The target was the dihydroorotate dehydrogenase B (NAD(+)) electron transfer subunit homolog (FAD-binding FR-type domain) from Aquifex aeolicus.

Target sequence: LAELNAEVLENTYISGNLYRLTLRIPDKILKQIEPGHFAMIKPSDTYDPMGRRAFAVADIEEHKAVFYYDVYGKGTYLLSKRKPGERLKTFLPLGKRLFS

Starting nanobody, numbered sequentially along the chain: EVQLVESGGGLVQAGGSLRLFCAASGFTSPILVMAWLRQAPGKRREWVAYIFGKRFTVYADSVRDRFTISRDNAKNTVSLQMNSLKPEDTAIYFCAASLSVLGFQFASEDFYDHWGQGTQVTVSS

Computed backbone of the complex, before any changes:
């Protein structure tokens, strides 16, 4: 488990409400990721006490991790506005279970 | 028209193997999660395995190390290789898919919006 300020590499609309988010993640952390793991990602720089959201890791590649999310509420709406080059506070990896 | 079609079911002796296939057609958006679930006679349908994205696979404890889920994203197909089959694996096996990750409950039948008709697997002693 690590906390980092992960650089946004891609945050792209796909279809419907679906987006793809790609974050730069150090290889040391990527080596720890297993299927079923997720990240807690803060969608904006605000100090909203309920600001972090859980996102399942969909893929890992050299130096990066890929997530998909649906824009459904305030948190994911704010996340969808973040641009490449911005940084997001991210706890990764978490989980034996997808967010219980 | 969105469809999932299972194939490969049948009768096999205990200790044997089968490979199930599921072909997806008519989807215009990426399929994010594909899964196999099964329903044995007189029991509730239970999740068996899922694959999230290209290769993140998770298995129910009862099938871990015996079953392998895999996916060909180019053809929108998913397969389930079932080895060391036991009579307890006898069930109708269903392919399921989701275009969303909302809710994060990939091991729950309620998560999936798209379902195949099922294929029977029978494992004899």
């Amino acid at each position: 488990l690590a906390e980092l300020n992960a650089e946004v590499l891609e945050n792209t609309y796909i279809s419907g409400n679906l987006y793809r988010l790609t974050l730069r993640i150090p290889d040391k952390i990527l080596k720890q990721i297993e299927p079923g793991h997720f990240a807690m990602i803060k969608p904006s720089d605000t100090y909203d006490p309920m600001g972090r959201r859980a996102f399942a890791v969909a893929d890992i590649e050299e130096h990066k991790a890929v997530f998909y999310y649906d824009v459904y509420g305030k948190g994911t709406y704010l996340l969808s506005k973040r641009k490449p080059g911005e940084r997001l506070k991210t706890f990764l990896p978490l989980g034996k279970r997808l967010f219980s | 028209e969105v469809q999932l079609v299972e194939s490969g079911g049948g009768l096999v002796q205990a200790g044997g193997s089968l490979r199930l296939f599921c072909a997806a057609s008519g989807f215009t958006s990426p399929i994010l999660v594909m899964a196999w679930l099964r329903q044995a006679p007189g029991k509730r349908r239970e999740w068996v395995a899922y694959i999230f994205g290209k290769r993140f696979t998770v298995y129910a404890d009862s099938v871990r190390d015996r079953f392998t889920i895999s996916r060909d994203n180019a053809k929108n197909t998913v397969s389930l290789q079932m080895n060391s089959l036991k009579p307890e694996d006898t069930a109708i096996y269903f392919c399921a898919a989701s275009l969303s990750v909302l809710g994060f409950q990939f091991a729950s039948e309620d998560f999936y919006d798209h379902w195949g008709q099922g294929t029977q697997v029978t494992v004899s002693s």

All structures and outcomes here were computed, so each ranking reflects a predicted interface rather than a measured affinity.

The first step changed phenylalanine 104 to methionine in the binder's CDR3, and the variant scored above the starting design. Phe104 had rested against the target's Ala54 and Phe55. Met104 kept those neighbours and also reached the target's Phe38 and Ala56. Broader coverage of this nonpolar patch probably accounted for the gain, and the variant became the current lead.

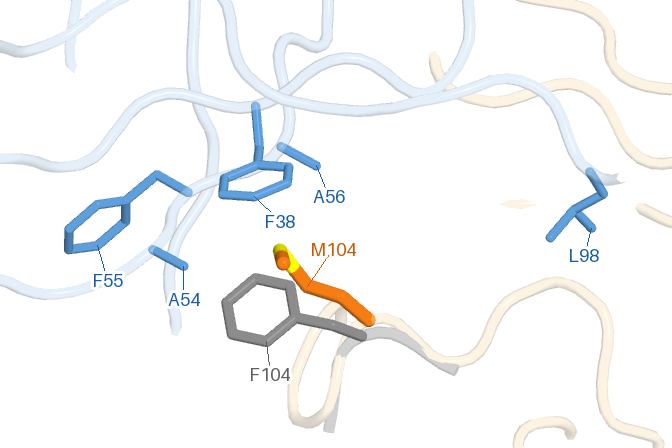
Phenylalanine 104 to methionine, with the old side chain in gray, the new one in orange and target residues Phe38, Ala54, Phe55, Ala56 and Leu98 in blue. Only one of the repeated predictions is pictured each time, with dashes for its possible hydrogen bonds; a bond that most other predictions lack is treated as absent in the text.

Changing phenylalanine 56 to methionine, in CDR2, gave a design that scored above the current lead. The ring had lain across the target's Ile33, Pro35 and the stretch from Val57 to Ile60. Methionine held all of these except Ile33, while the binder's Phe52 gained a contact with target Tyr68. A flexible side chain may have let the loop settle more comfortably, although the contacts alone did not establish this. Met56 was carried forward with Met104.

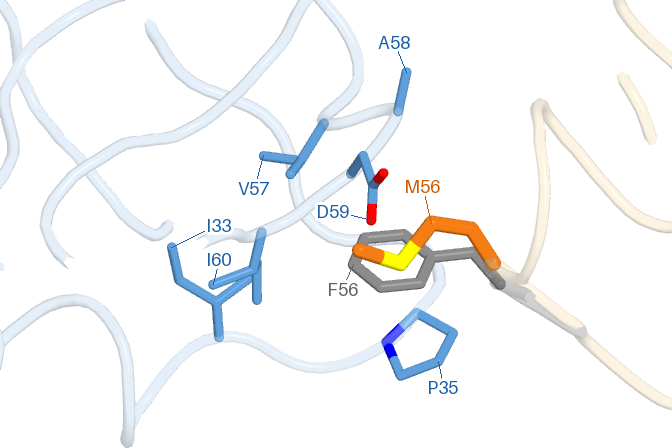
Phenylalanine 56 to methionine, beside the target's Ile33, Pro35 and Val57 to Ile60.

In CDR1, the substitution of leucine 32 to isoleucine scored level with the current lead. Either isomer sat against the target's Leu18 and Tyr68, suggesting that this greasy spot tolerated a change in branching. An added contact between the binder's Leu102 and target Asp70 brought no evident benefit, and Leu32 stayed.

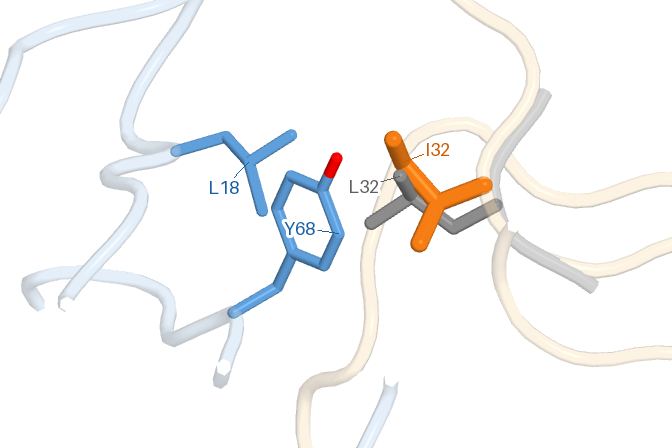
Leucine 32 to isoleucine, with the target's Leu18 and Tyr68.

The next step combined phenylalanine 52 to leucine in CDR2 with aspartate 110 to glutamate in CDR3, and the score was about unchanged. Phe52 had covered the target's Ala56, Val57, Ala58 and Tyr68, whereas the smaller leucine met only Ala58. Binder residue 110 made no lasting contact in either form. The ring's wider reach therefore seemed dispensable in this pairing, but neither substitution was kept.

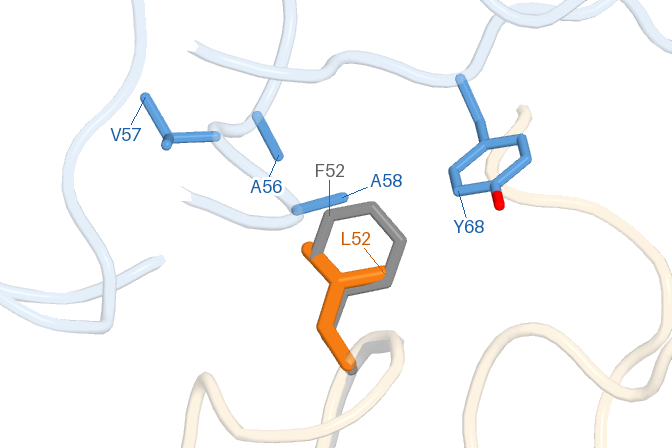
Phenylalanine 52 to leucine, near the target's Ala56, Val57, Ala58 and Tyr68.

With arginine 55 changed to tyrosine in CDR2, the design scored below the current lead. Arg55 had formed a salt bridge with the target's Asp59, which the tyrosine only grazed. The likely cost was the removal of a positive charge from beside an acidic side chain, something a neutral phenol could not replace. Arg55 was retained.

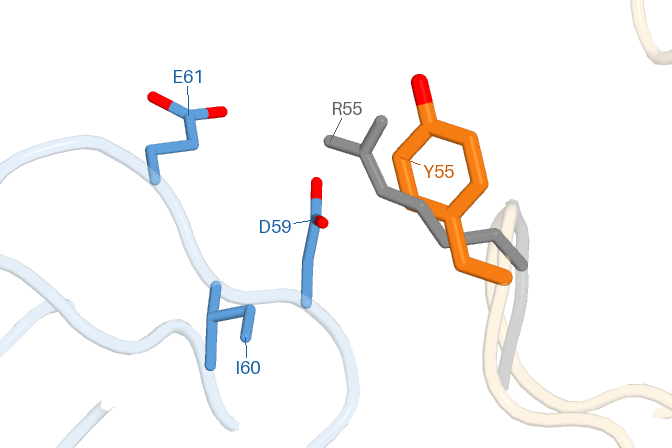
Arginine 55 to tyrosine, alongside the target's Asp59, Ile60 and Glu61.

Back in CDR1, leucine 32 to serine scored below the current lead. Leucine had leaned on the target's Leu18 and Tyr68, but the short, polar serine lost Tyr68 and scarcely reached Leu18. This probably left a hydrophobic surface poorly covered. The binder's Leu102 picked up a contact with target Asp70 without making up the difference, and the variant was set aside.

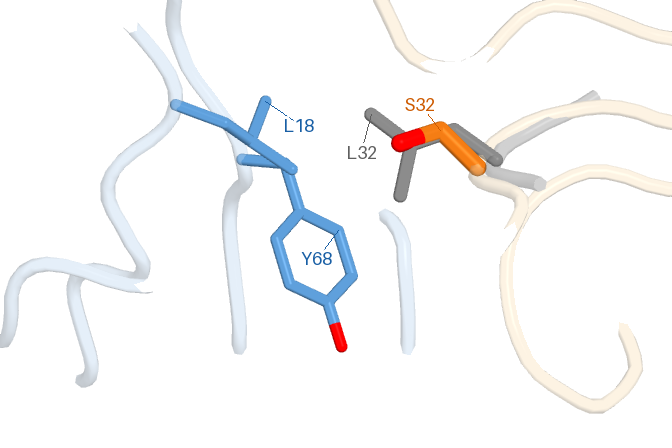
Leucine 32 to serine, next to the target's Leu18 and Tyr68.

Leucine 32 to methionine was then paired with serine 100 to tyrosine in CDR3, and together they scored below the current lead. Met32 preserved the contacts with the target's Leu18 and Tyr68. Tyr100 lay against target Asp70 without the hydrogen bond that serine had made to it, and the binder's Phe52 came away from target Tyr68. A bulky ring at position 100 may have shifted the fit, but either substitution could have been responsible. Both were dropped.

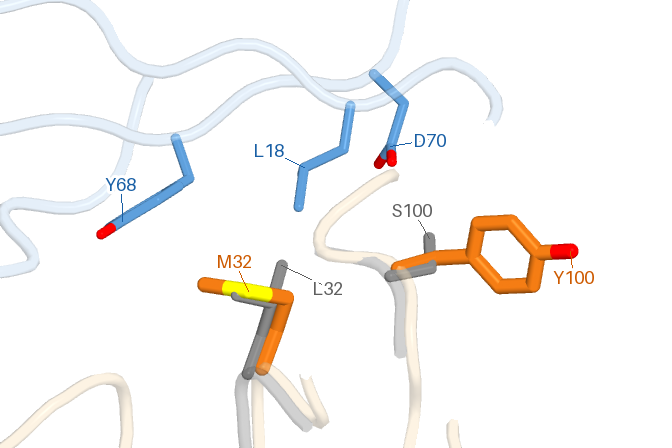
Leucine 32 to methionine and serine 100 to tyrosine, with the target's Leu18, Tyr68 and Asp70.

When leucine 32 was changed to aspartate, the variant scored far below the current lead. No reliable arrangement of the complex was predicted, so its contacts could not be read. Aspartate is close to leucine in shape, but burying its charge against the target's Leu18 and Tyr68 would mean shedding water with little compensation. That penalty was a plausible cause, and leucine remained.

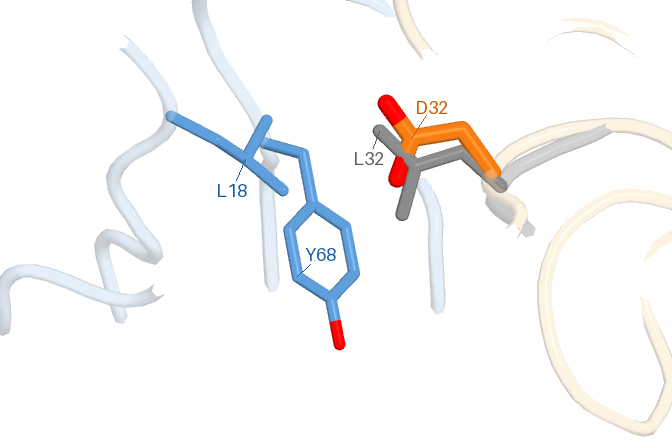
Leucine 32 to aspartate, laid onto the current lead's pose beside the target's Leu18 and Tyr68.

A change of valine 58 to alanine in CDR2 put the score below that of the current lead. The binder's Val58 had nestled against target Pro35, whereas alanine had no persistent partner. A proline ring offers a small nonpolar surface, and a lone methyl group was apparently too short to reach it. Valine was kept.

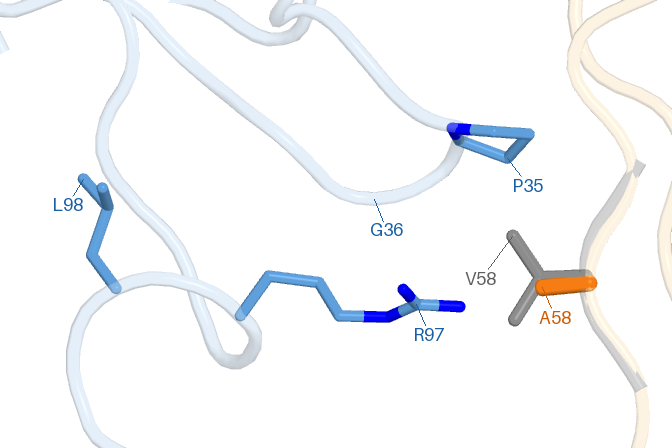
Valine 58 to alanine, near the target's Pro35, Gly36, Arg97 and Leu98.

Phenylalanine 52 to arginine in CDR2, made together with phenylalanine 106 to tyrosine in CDR3, scored far below the current lead. Both original rings had touched the target's Ala56, and Phe52 had also met its Val57, Ala58 and Tyr68. The variant could not be placed on the target with confidence. A charge and a hydroxyl had been added at a largely nonpolar surface, and although the charge was the likelier offender, the step did not separate them. Neither was adopted.

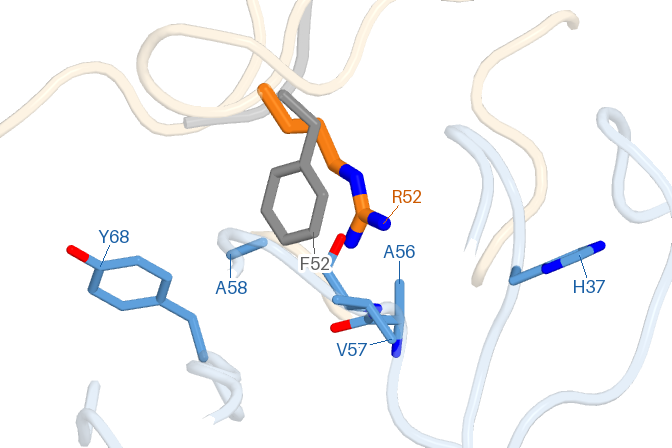
Phenylalanine 52 to arginine, superimposed on the current lead's pose with the target's His37, Ala56, Val57, Ala58 and Tyr68.

Tried by itself, phenylalanine 52 to leucine scored about the same as the current lead. Leucine held the target's Ala56 and Ala58 while giving up Val57 and Tyr68, and the binder's Leu102 gained contact with target Asp70. As in the earlier pairing with Glu110, a medium-sized hydrophobic side chain appeared sufficient here. With no advantage to the change, Phe52 stayed.

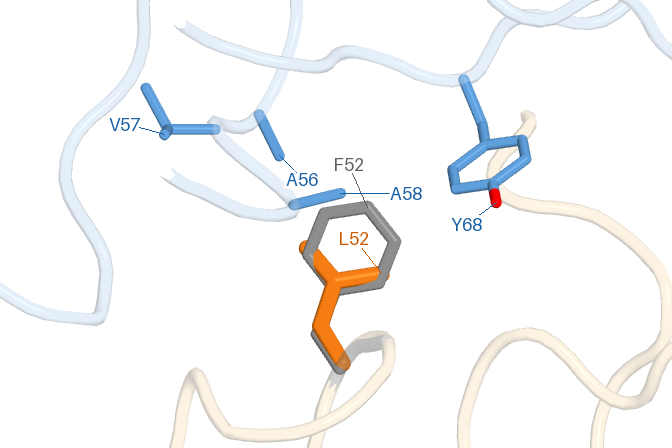
Phenylalanine 52 to leucine, shown with the target's Ala56, Val57, Ala58 and Tyr68.

Arginine 55 to lysine left the score essentially where it was. Arginine's salt bridge to target Asp59 gave way to a glancing contact with that residue and target Ile60. Tyrosine had also made little contact here, yet had fared worse. The comparison suggested that a positive charge near Asp59 mattered more than a closely formed ion pair, since electrostatic attraction persists over a distance. The current lead kept its arginine.

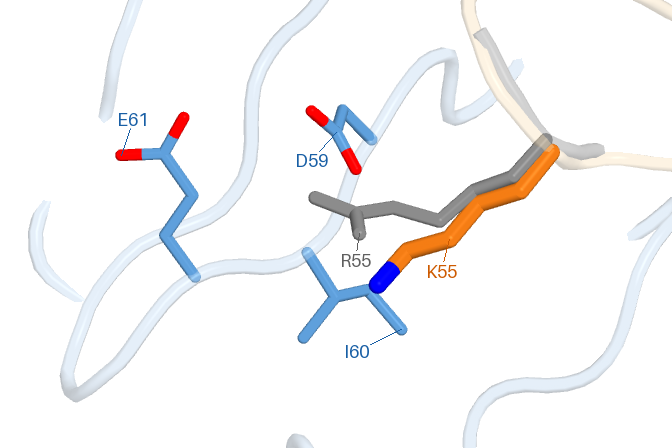
Arginine 55 to lysine, beside the target's Asp59, Ile60 and Glu61.

A step joining glycine 53 to alanine in CDR2 with serine 100 to histidine in CDR3 scored above the current lead. Gly53 had hardly met the target's Ala58, and the added methyl group now sat against it. His100 gave up serine's hydrogen bond and only brushed target Asp70, while the binder's Leu102 gained packing against that residue. Filling a small gap beside Ala58 was a reasonable explanation, but neither substitution was tested alone. Both entered the current lead.

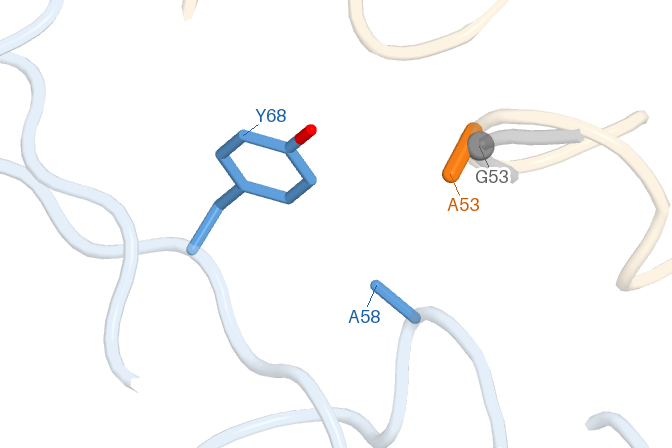
Glycine 53 to alanine, with the target's Ala58 and Tyr68.

On this background, methionine 104 to tyrosine scored on a par with the current lead. Tyrosine kept the target's Phe38, Phe55 and Ala56 and added a hydrogen bond to the backbone of target Tyr68. However, it lost target Ala54, and the binder's Phe106 parted from target Ala56. Gains and losses seemed to cancel, indicating that an aromatic ring was acceptable if it covered enough of the patch. Met104 was retained.

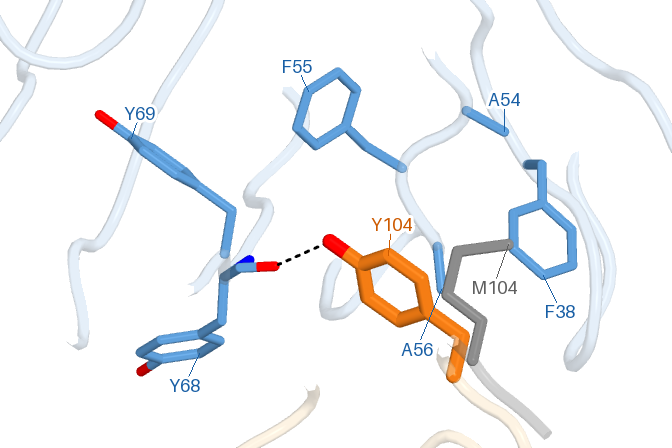
Methionine 104 to tyrosine, among the target's Phe38, Ala54, Phe55, Ala56, Tyr68 and Tyr69.

Elsewhere in CDR3, valine 101 to isoleucine scored below the current lead. Both side chains lay against the target's Tyr68 and Tyr69, and the backbone hydrogen bond to target Asp70 survived, so the local contacts did not explain the decline. The binder's Phe52 did lose target Tyr68, hinting that the extra carbon disturbed neighbouring packing. Val101 remained in place.

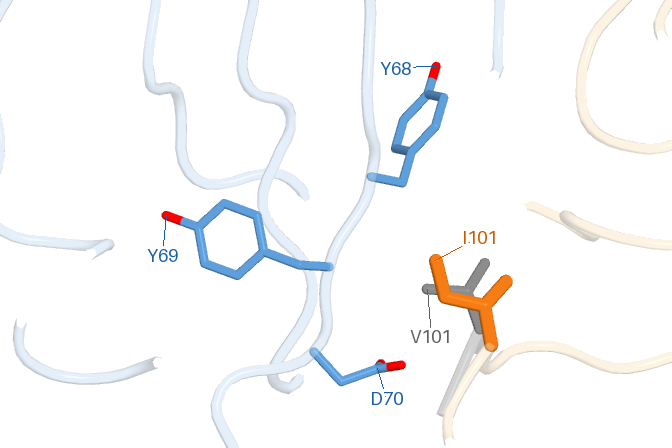
Valine 101 to isoleucine, next to the target's Tyr68, Tyr69 and Asp70.

Combining arginine 55 to tyrosine with valine 58 to tryptophan, both in CDR2, produced a score far below that of the current lead. Tyr55 rested on target Asp59 but lacked arginine's salt bridge to it and hydrogen bond to the backbone of target Ile60. Val58 had by now been touching the target's Pro35 and Leu98. Tryptophan left Pro35, lay against the target's Arg97 and Leu98, and hydrogen bonded to the Arg97 backbone, while the binder's Met104 lost target Phe38. Tyr55 alone had cost less in an earlier background, so the large indole may have added to the harm by displacing the binder. The pair was rejected.

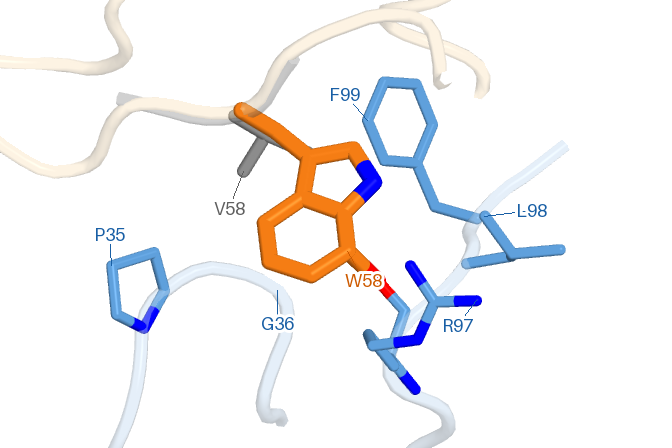
Valine 58 to tryptophan, near the target's Pro35, Gly36, Arg97, Leu98 and Phe99.

The best design overall carried Ala53, Met56, His100 and Met104. It scored far above the starting nanobody, and its interface was predicted with confidence.

Final sequence: EVQLVESGGGLVQAGGSLRLFCAASGFTSPILVMAWLRQAPGKRREWVAYIFAKRMTVYADSVRDRFTISRDNAKNTVSLQMNSLKPEDTAIYFCAASLHVLGMQFASEDFYDHWGQGTQVTVSS

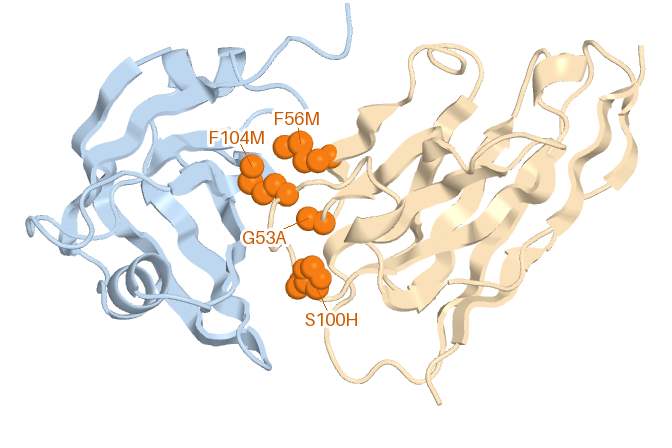
The whole final complex, with the target in pale blue, the binder in pale orange and the side chains that differ from the start as orange spheres.

Taken together, the predictions favored a mostly hydrophobic binding surface with carefully sized side chains. Binder position 104 did best with methionine or tyrosine spanning the target's Phe38, Phe55 and Ala56, and position 56 with methionine across the target's Pro35 and Val57 to Asp59. Position 32 suited leucine or isoleucine against the target's Leu18 and Tyr68, and position 52 accepted phenylalanine or leucine. Valine was preferred at binder positions 58 and 101, while Ala53 and His100 were supported only as a pair.

Around this surface, the favored designs placed arginine or lysine at position 55 near target Asp59, and the best kept backbone hydrogen bonds from its Val101 and Leu102 to target Asp70. The predictions argued against a small polar or acidic residue at binder position 32, tyrosine at 55, alanine at 58 and isoleucine at 101. Arginine at 52 with tyrosine at 106, methionine at 32 with tyrosine at 100, and tryptophan at 58 with tyrosine at 55 were also disfavored, though those verdicts belonged to the combinations.